The target is a VWFA domain-containing protein, possibly one domain of a longer chain: MEKIEEEGTLYIEELMNEIDANVRELVDTFRFLLKYQILFKGTGIEFAGLREYVPEQDDASRIDWKASLRSKKLYVKQFEDERDLDVYIVLDVSNSMLFGTQEKLKSEYAAVVAGTIAYAAVESGDNVGFAMFGDDVRIALDPVGDISQYYKILRYMVDPRYYGGGCNLADSLSYLINIIAERTILFIISDFIGIGRGWEDSLKMMGGKLDRVVGIMIRDVRDSFLPKGIGSMRLSDPFSDKVLTVDLDEVSEEFERVARKQEDKIEGEFRDSGMGFVKIYTNEPFVKPLVNYLELSEL
The starting design is a 72-residue minibinder: SEEIQLAFYLQQYVFLKGEEIFKKKDKGEATEKDEKKLEKLKAMAGVLEDMFEANGIPLSEDTKEIFKKLES

The predicted pose of the binder on its target:
């Protein structure tokens, strides 16, 4: 149906404009965090990186003598930070993502988030890989550090043919764990609705393999809050004369509670495995919440 | 439509609340109030299922499982 393109994805020019509007602050954050804060905390580099300089074995031309005179730990961190890092982005493109009540659908908003991360990774000198998943992994790109990879990712994200269908996070993670390298920071972008069973174990296995996993939960306000103060509404059964009256005020209160409980359970699965987690609503800017989370890192 | 959009969000309510109550039933902790809520959820699930079918919108596998439990 032609309306899927208008309802499910942004046009390429629109997507690029949205990414441009968000990218500057995130690029600066990625340069700092990828080189020091995230990698350092996620890899245990500080405990493994206390190594004496050994003349004749280490390249003395790589010593920053000014930094070494002021901080011996800075010398070790600078040596480890010379490695390229893989950033991998996994985007949920299933049916639940194609809904929303705000300016952007969850799928459109998530594409801006994914594209902004991809651009920031390339600008920071890192490699970026990308996958789209629903019931299965629909595309998967190996990490590449060239700006052409960013444009390739955008081209996939604006193609409505990759969107829709069910969601199986467990199967998708089980596939991806075989192709994503160990020294990788993984971002999982999803509304985490209807994702299937068994994903918790698959997530733990992924976290055990990779340097860092960050869950980015994209929610529409109606995923967490139903309208209040409307009272009762009627639902008409299309196949009978049955009409069901629903007390939206009662449902709204209970929904808010059970939705938050489910959100907290998902967040807990990430946190209990030492992973990052950020919840973002489609009616709010995403860069500051993401930057704040990355800078504050869970302890 | 507005009605089908509301049905989409209500099916998530039925799923989450139903899952909560079935978890309580598995532990033997379900109350009479919980049983009354299940009857309301069952009625909602029936109408929502028909609305999704009429519009060609599939339910997720997790939601199908809970809706099936509500029928029994």
């Amino acid at each position: 149906m032609e309306k899927i393109e208008e309802e499910g994805t942004l046009y390429i020019e629109e997507l690029m404009n949205e990414i441009d509007a968000n990218v500057r602050e995130l690029v600066d954050t990625f340069r700092f965090l990828l080189k020091y804060q995230i990698l350092f905390k996620g890899t245990g580099i500080e405990f493994a990186g206390l190594r004496e300089y050994v003349p004749e074995q280490d390249d003395a031309s790589r010593i920053d003598w000014k930094a070494s005179l002021r901080s011996k730990k800075l010398y070790v961190k600078q040596f480890e930070d010379e490695r390229d890092l893989d950033v991998y982005i996994v985007l949920d493109v299933s049916n639940s993502m194609l809904f929303g009540t705000q300016e952007k659908l969850k799928s459109e908003y998530a594409a801006v988030v994914a594209g902004t991360i991809a651009y920031a990774a390339v600008e920071s000198g890192d490699n970026v890989g990308f996958a789209m998943f629903g019931d299965d992994v629909r595309i998967a790109l190996d990490p590449v550090g060239d700006i052409s990879q960013y444009y390739k990712i955008l081209r996939y994200m604006v193609d409505p043919r990759y969107y829709g269908g069910g969601c199986n996070l467990a199967d998708s993670l089980s596939y991806l764990i075989n192709i994503i390298a160990e020294r990788t920071i993984l971002f999982i972008i999803s509304d985490f609705i209807g994702i299937g069973r068994g994903w918790e174990d698959s997530l733990k296995m992924m976290g055990g393999k990779l340097d860092r996993v960050v869950g980015i939960m994209i929610r529409d306000v109606r995923d967490s809050f139903l309208p209040k103060g409307i009272g009762s509404m009627r639902l008409s059964d299309p196949f009978s004369d049955k009409v069901l009256t629903v007390d939206l005020d009662e449902v709204s209160e209970e929904f808010e509670r059970v939705a938050r409980k489910q959100e907290d359970k998902i967040e807990g699965e990430f946190r209990d495995s030492g992973m990052g987690f950020v919840k973002i609503y489609t009616n709010e800017p995403f860069v500051k919440p993401l930057v704040n989370y990355l800078e504050l890192s869970e302890l | 439509s507005e009605e089908i959009q509301l049905a989409f969000y209500l099916q998530q309510y039925v799923f989450l609340k139903g899952e909560e109550i079935f978890k309580k039933k598995d532990k033997g902790e379900a109350t009479e109030k919980d049983e009354k809520k299940l009857e309301k959820l069952k009625a909602m699930a029936g109408v929502l299922e028909d609305m999704f079918e009429a519009n060609g919108i599939p339910l997720s596998e997790d939601t199908k499982e809970i809706f099936k439990k509500l029928e029994s």

The target's site combines a greasy strand surface (M233, L235, L244, V246) with neighboring helices that carry both acids (E250, E254) and bases (R257, K261). Loops around F99, G194 and D237 form its rim. On the binder, helix 1 lies along much of this site. Its L6 packs on M233, L235 and L248, Y13 reaches E254 and F255, and E20 pairs with R257 and K261. Helix 2 sets M44 and V47 against the strands and D50 near D237, while helix 3 brings D62 and E65 to G196 and R197. Structures and outcomes alike are computed, and no experiment stands behind them.

The first design made four replacements: Q5R in helix 1 and D50P, E53K and A54R in helix 2. Q5 had no steady contact; D50 packed on D237, P238 and F239 despite sharing D237's negative charge; E53 packed on F239, and A54 on P238 and F239. The modelled interface deteriorated, and the starting design remained the incumbent. R54 gained a salt bridge with D237, but P50 kept only a marginal contact there and K53 had none. Lost packing around P238 and F239 probably outweighed the new charge pair, though the four effects cannot be separated.

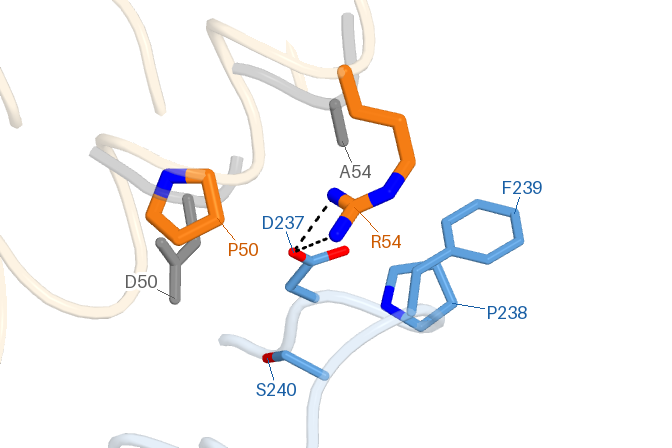
A54R and D50P near D237, P238 and F239, with the old side chains in gray, the new ones in orange and the target's residues in blue. Here and below, any dashes link polar atoms that lie close in one sampled model; the text follows the consensus of the predictions, so the two can differ.

Next came Y9Q, L10W, Q12E and E20A, all in helix 1. Y9 had packed on T101, R222 and L226, L10 on L235 and Q12 on F255, while E20 held its salt bridges with R257 and K261. This design was predicted to be far less likely to bind, so the incumbent stood. The model could not place the new side chains reliably, so their contacts explain nothing. One likely cost is that alanine, having no charge, cannot replace E20's salt bridges.

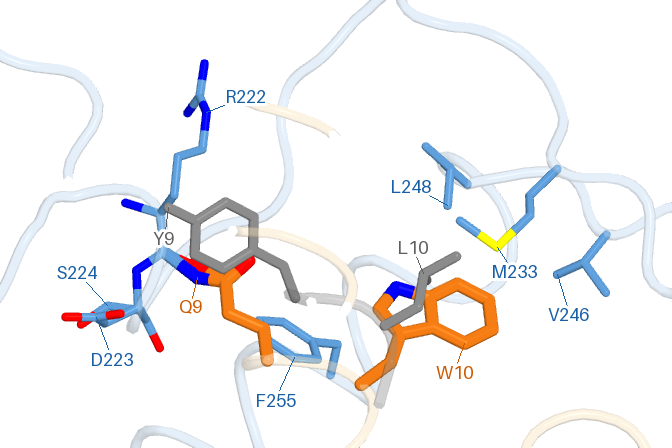
Y9Q and L10W beside R222, M233, V246 and L248.

Y9M was then tried alone, exchanging the aromatic ring that touched T101, R222 and L226 for a slimmer, flexible side chain. The replacement was predicted to be beneficial, and the Y9M design became the incumbent. M9 still packed on R222 and L226 but no longer on T101, and K17 now formed a salt bridge with E254. Methionine probably suits this spot because it is nonpolar and adaptable, although the contacts alone do not prove it.

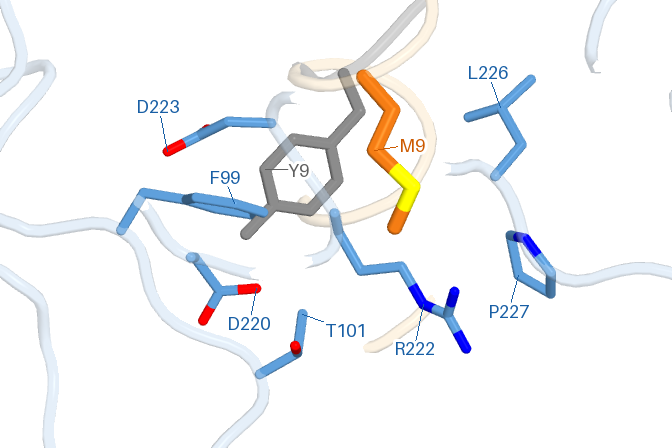
Y9M beside T101, R222 and L226.

Four helix 1 replacements followed: L6A, F8M, M9Q and E20H. In the incumbent, L6 packed on M233, F8 on F99 and M9 on R222 and L226, with E20 paired to R257 and K261. By the model, the complex was strongly destabilized, and the incumbent was kept. Q9 hydrogen-bonded to the backbone of R222 and F225, yet H20 made only a slight contact with K261. The loss of E20's negative charge beside two basic residues is a plausible contributor, as is the smaller greasy surface at position 6.

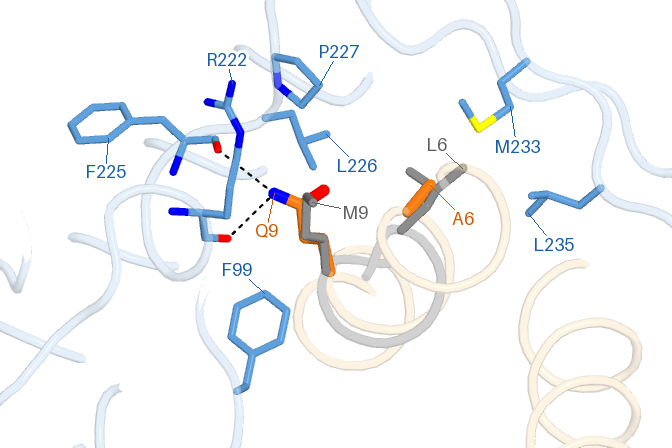
M9Q and L6A among R222, L226, M233 and L235.

K17R tested one basic side chain against another in helix 1, where K17 paired with E254 while lying close to the like-charged R257. The replacement was predicted to be roughly neutral and was not carried forward. R17 kept both the salt bridge and the unfavorable neighbor, as expected when charge is conserved.

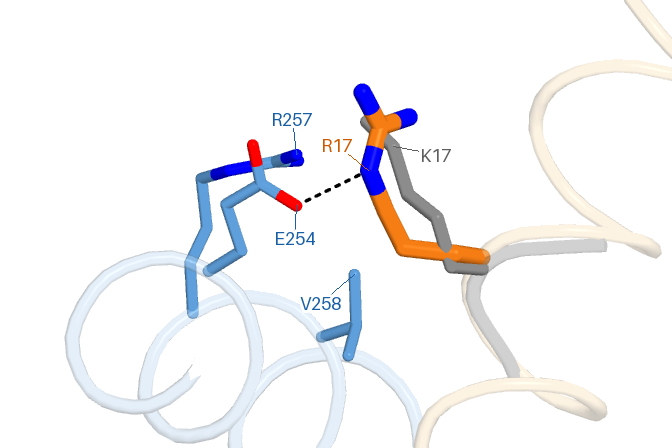
K17R between E254 and R257.

In helix 2, E53I replaced an acid that packed on F239 with a branched, nonpolar residue. The model again saw little difference, and the incumbent held its place. I53 packed on the same phenylalanine, so the change in polarity apparently mattered little at this edge.

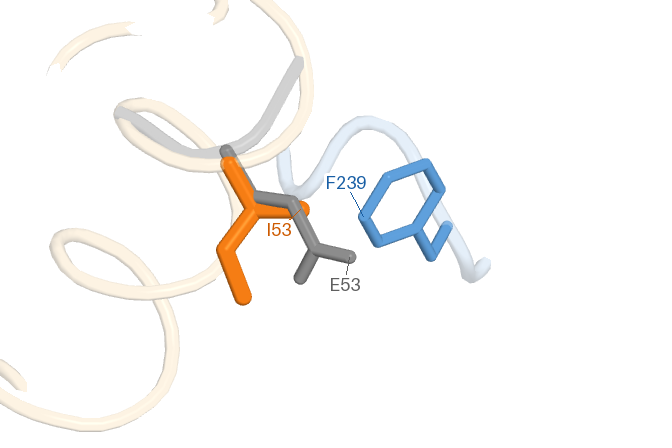
E53I against F239.

The next design paired Q11Y in helix 1 with D50N in helix 2. Q11 had no steady contact, whereas D50 packed on D237, P238 and F239 with its charge facing another acid. The modelled interface improved, and this design became the incumbent. N50 kept all the packing and added a hydrogen bond to D237; Y11 made only faint contact with S96 and I193. Elsewhere, K40 gained a salt bridge with E250. Relief of the repulsion at D237 is a likely reason, but Q11Y was not tested separately.

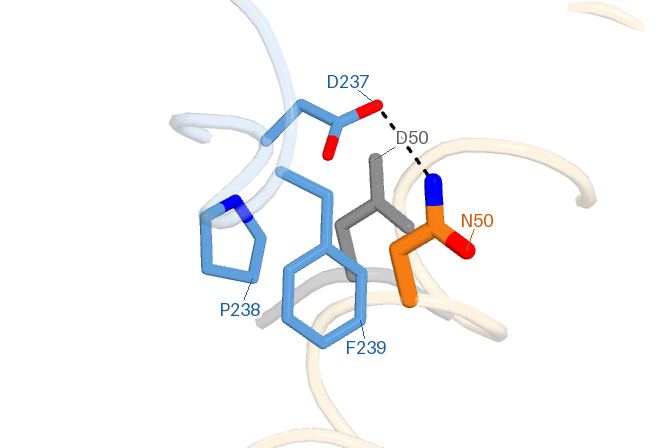
D50N facing D237, P238 and F239.

Four replacements were then combined: Q12N and K17R in helix 1, P58A in a loop and T63I in helix 3. Q12 packed on I193, K17 paired with E254, P58 packed on G165, and T63 had no steady contact. The combination was predicted to stabilize the complex and became the new incumbent. N12 added a hydrogen bond to Q262, the backbone of A58 formed one with N95, and I63 packed on G194. E19 also gained a salt bridge with R197. These added contacts plausibly helped together; none can be singled out, though K17R had made little difference alone in the earlier incumbent.

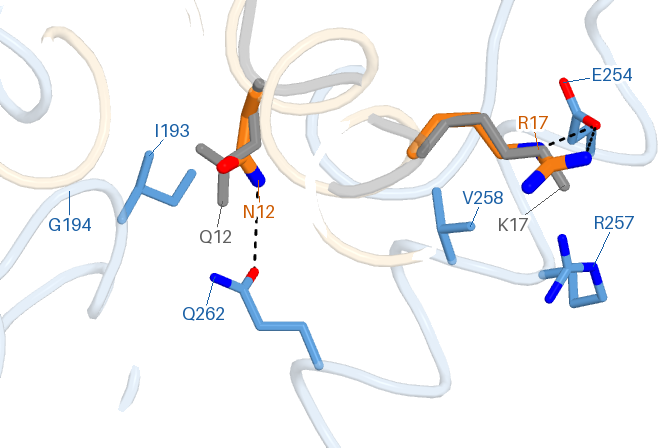
K17R and Q12N near I193, E254, R257 and Q262.

L6Y put a larger, partly polar ring where L6 packed on M233, L235 and L248. On its own, the replacement was predicted to be about neutral, and the incumbent was retained. Y6 kept only M233, and nearby packing by E2, L10 and L48 thinned as well. The contacts do not explain why the prediction held steady.

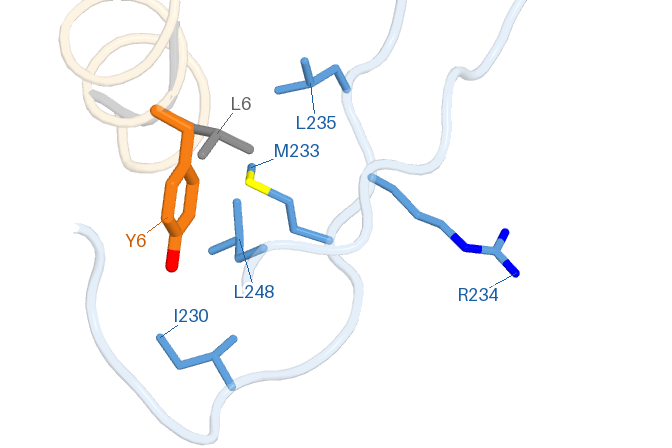
L6Y near M233, L235 and L248.

L16Y and R17Y placed two tyrosines side by side in helix 1. L16 had packed on V258 and Q262, and R17 had paired with E254. The modelled interface deteriorated severely, leaving the incumbent in place. Y16 kept its predecessor's contacts, and Y17 hydrogen-bonded to E254 and packed on V258, but N12 lost both I193 and Q262. Tyrosine's lack of positive charge beside E254 may be part of the cost.

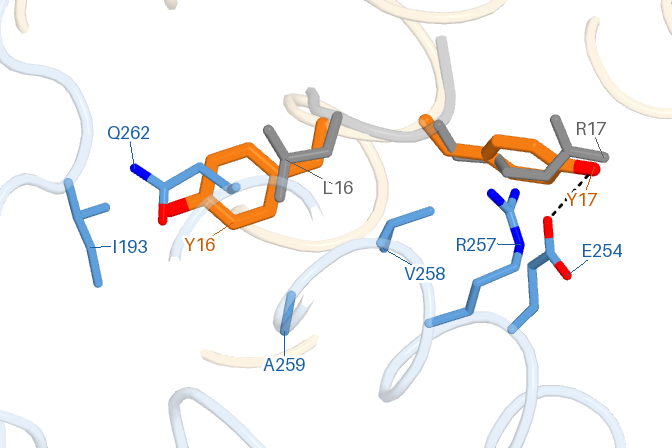
R17Y and L16Y near I193, E254, V258 and Q262.

Another helix 1 design joined L6M, M9F, Y11K and R17Y. L6 packed on M233, L235 and L248; M9 on F99, R222 and L226; Y11 only grazed S96 and I193; R17 paired with E254. It was predicted to be far less likely to bind, and the incumbent survived. F9 actually touched more residues, adding T101 and P227, but K11 had no steady contact and the salt bridge at position 17 was gone. That lost charge pair is again a possible cause, not an isolated one.

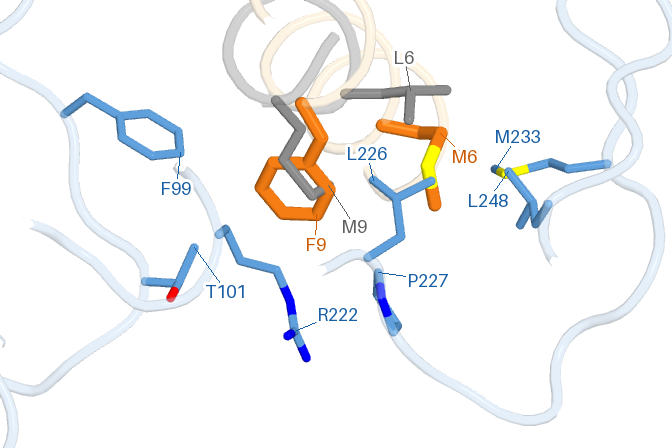
M9F and L6M near F99, L226, M233 and L248.

R17Y returned with E19K, K33E and A58E. R17 paired with E254 and E19 with R197; K33 had no steady contact, and the backbone of A58 hydrogen-bonded to N95 while the residue packed on G165. The replacements were together predicted to be strongly deleterious, so the incumbent did not change. Y17 kept a hydrogen bond to E254, and E58 kept the backbone bond to N95 but lost G165. K19 had no steady contact, as would be expected of a base facing the basic R197.

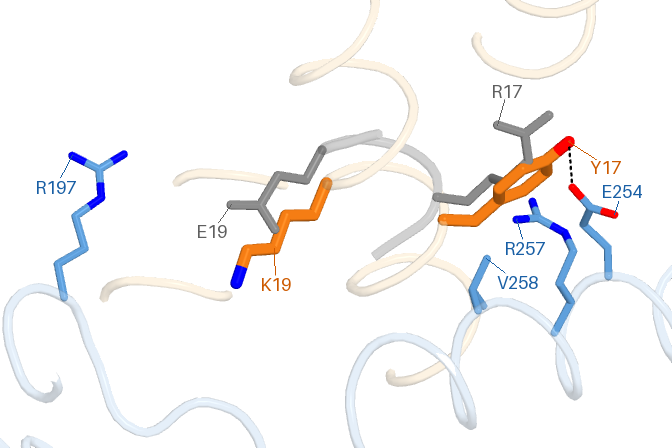
R17Y and E19K near R197, E254 and R257.

E3D and R17K were both conservative changes in helix 1. E3 hydrogen-bonded to S236, including its backbone, and R17 paired with E254. The design was predicted to be about as good as the incumbent, which stayed. The shorter D3 hardly reached S236, while K17 reproduced the contacts of R17. This fits the earlier sign that either base serves at position 17.

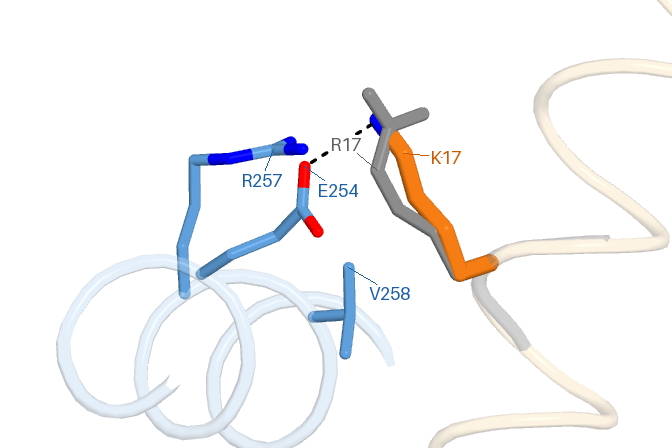
R17K beside E254, R257 and V258.

F8Y, Y13F and L16F in helix 1 were joined by I63A in helix 3. F8 packed on F99, Y13 packed on E254 and F255 and hydrogen-bonded to E254, L16 packed on V258 and Q262, and I63 on G194. The modelled interface worsened, and the incumbent was not displaced. F16 gained packing on I193 and A259, but F13, lacking a hydroxyl, lost the hydrogen bond to E254, and A63 was too small to keep steady contact. Those losses may outweigh the added aromatic surface.

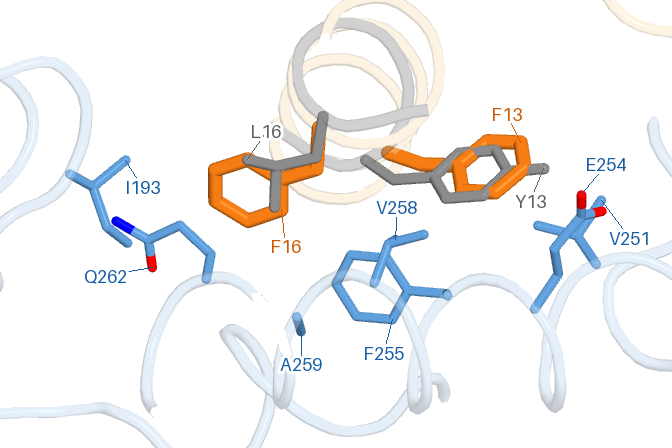
Y13F and L16F among I193, E254, F255 and V258.

The best design overall was therefore the one that introduced Q12N, K17R, P58A and T63I on top of Y9M, Q11Y and D50N; its interface is confidently modelled and predicted to be far better than the starting one: SEEIQLAFMLYNYVFLRGEEIFKKKDKGEATEKDEKKLEKLKAMAGVLENMFEANGIALSEDIKEIFKKLES

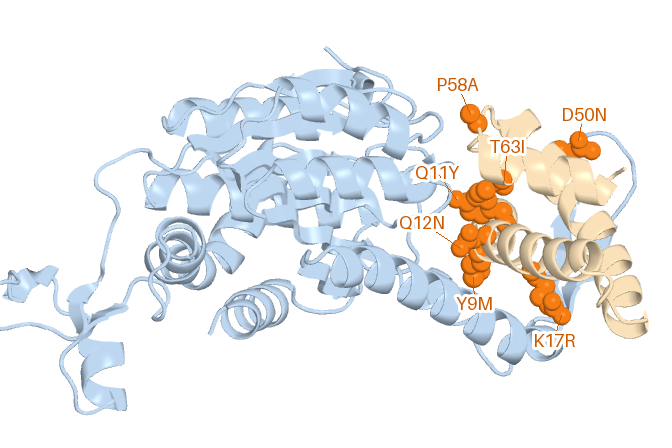
The whole complex, with the target in pale blue, the binder in pale orange and the side chains that differ from the start as orange spheres.

For this target, the predictions favor a binder whose first helix alternates greasy and charged contacts. Position 9 favors methionine against R222 and L226; glutamine and phenylalanine appeared there only in weaker combinations. Position 6 rests on M233 and tolerates leucine or tyrosine, while alanine and methionine remain unresolved. Leucine at 16 is the safer choice beside V258, since both aromatic replacements came in poorer designs.

Charge should complement the target. A base at 17 suits E254, with lysine and arginine nearly interchangeable, whereas every design with tyrosine there fared far worse, always alongside other changes. Acids at 19 and 20 answer R197 and the R257–K261 pair, and Y13 offers E254 a hydroxyl as well as a ring. In helix 2, M44 and V47 supply nonpolar cover for the strands. Asparagine at 50 appears to suit D237 better than an acid, and position 53 accepts glutamate or isoleucine against F239. Near G194, isoleucine at 63 adds packing, and a small alanine at 58 fits beside G165.

The predictions advise against stripping charge from positions 17 and 20, placing an acid against D237, or trading the packing on P238 and F239 for new charges. They also warn that more contacts do not guarantee a better interface. Where replacements came together, these lessons remain tentative.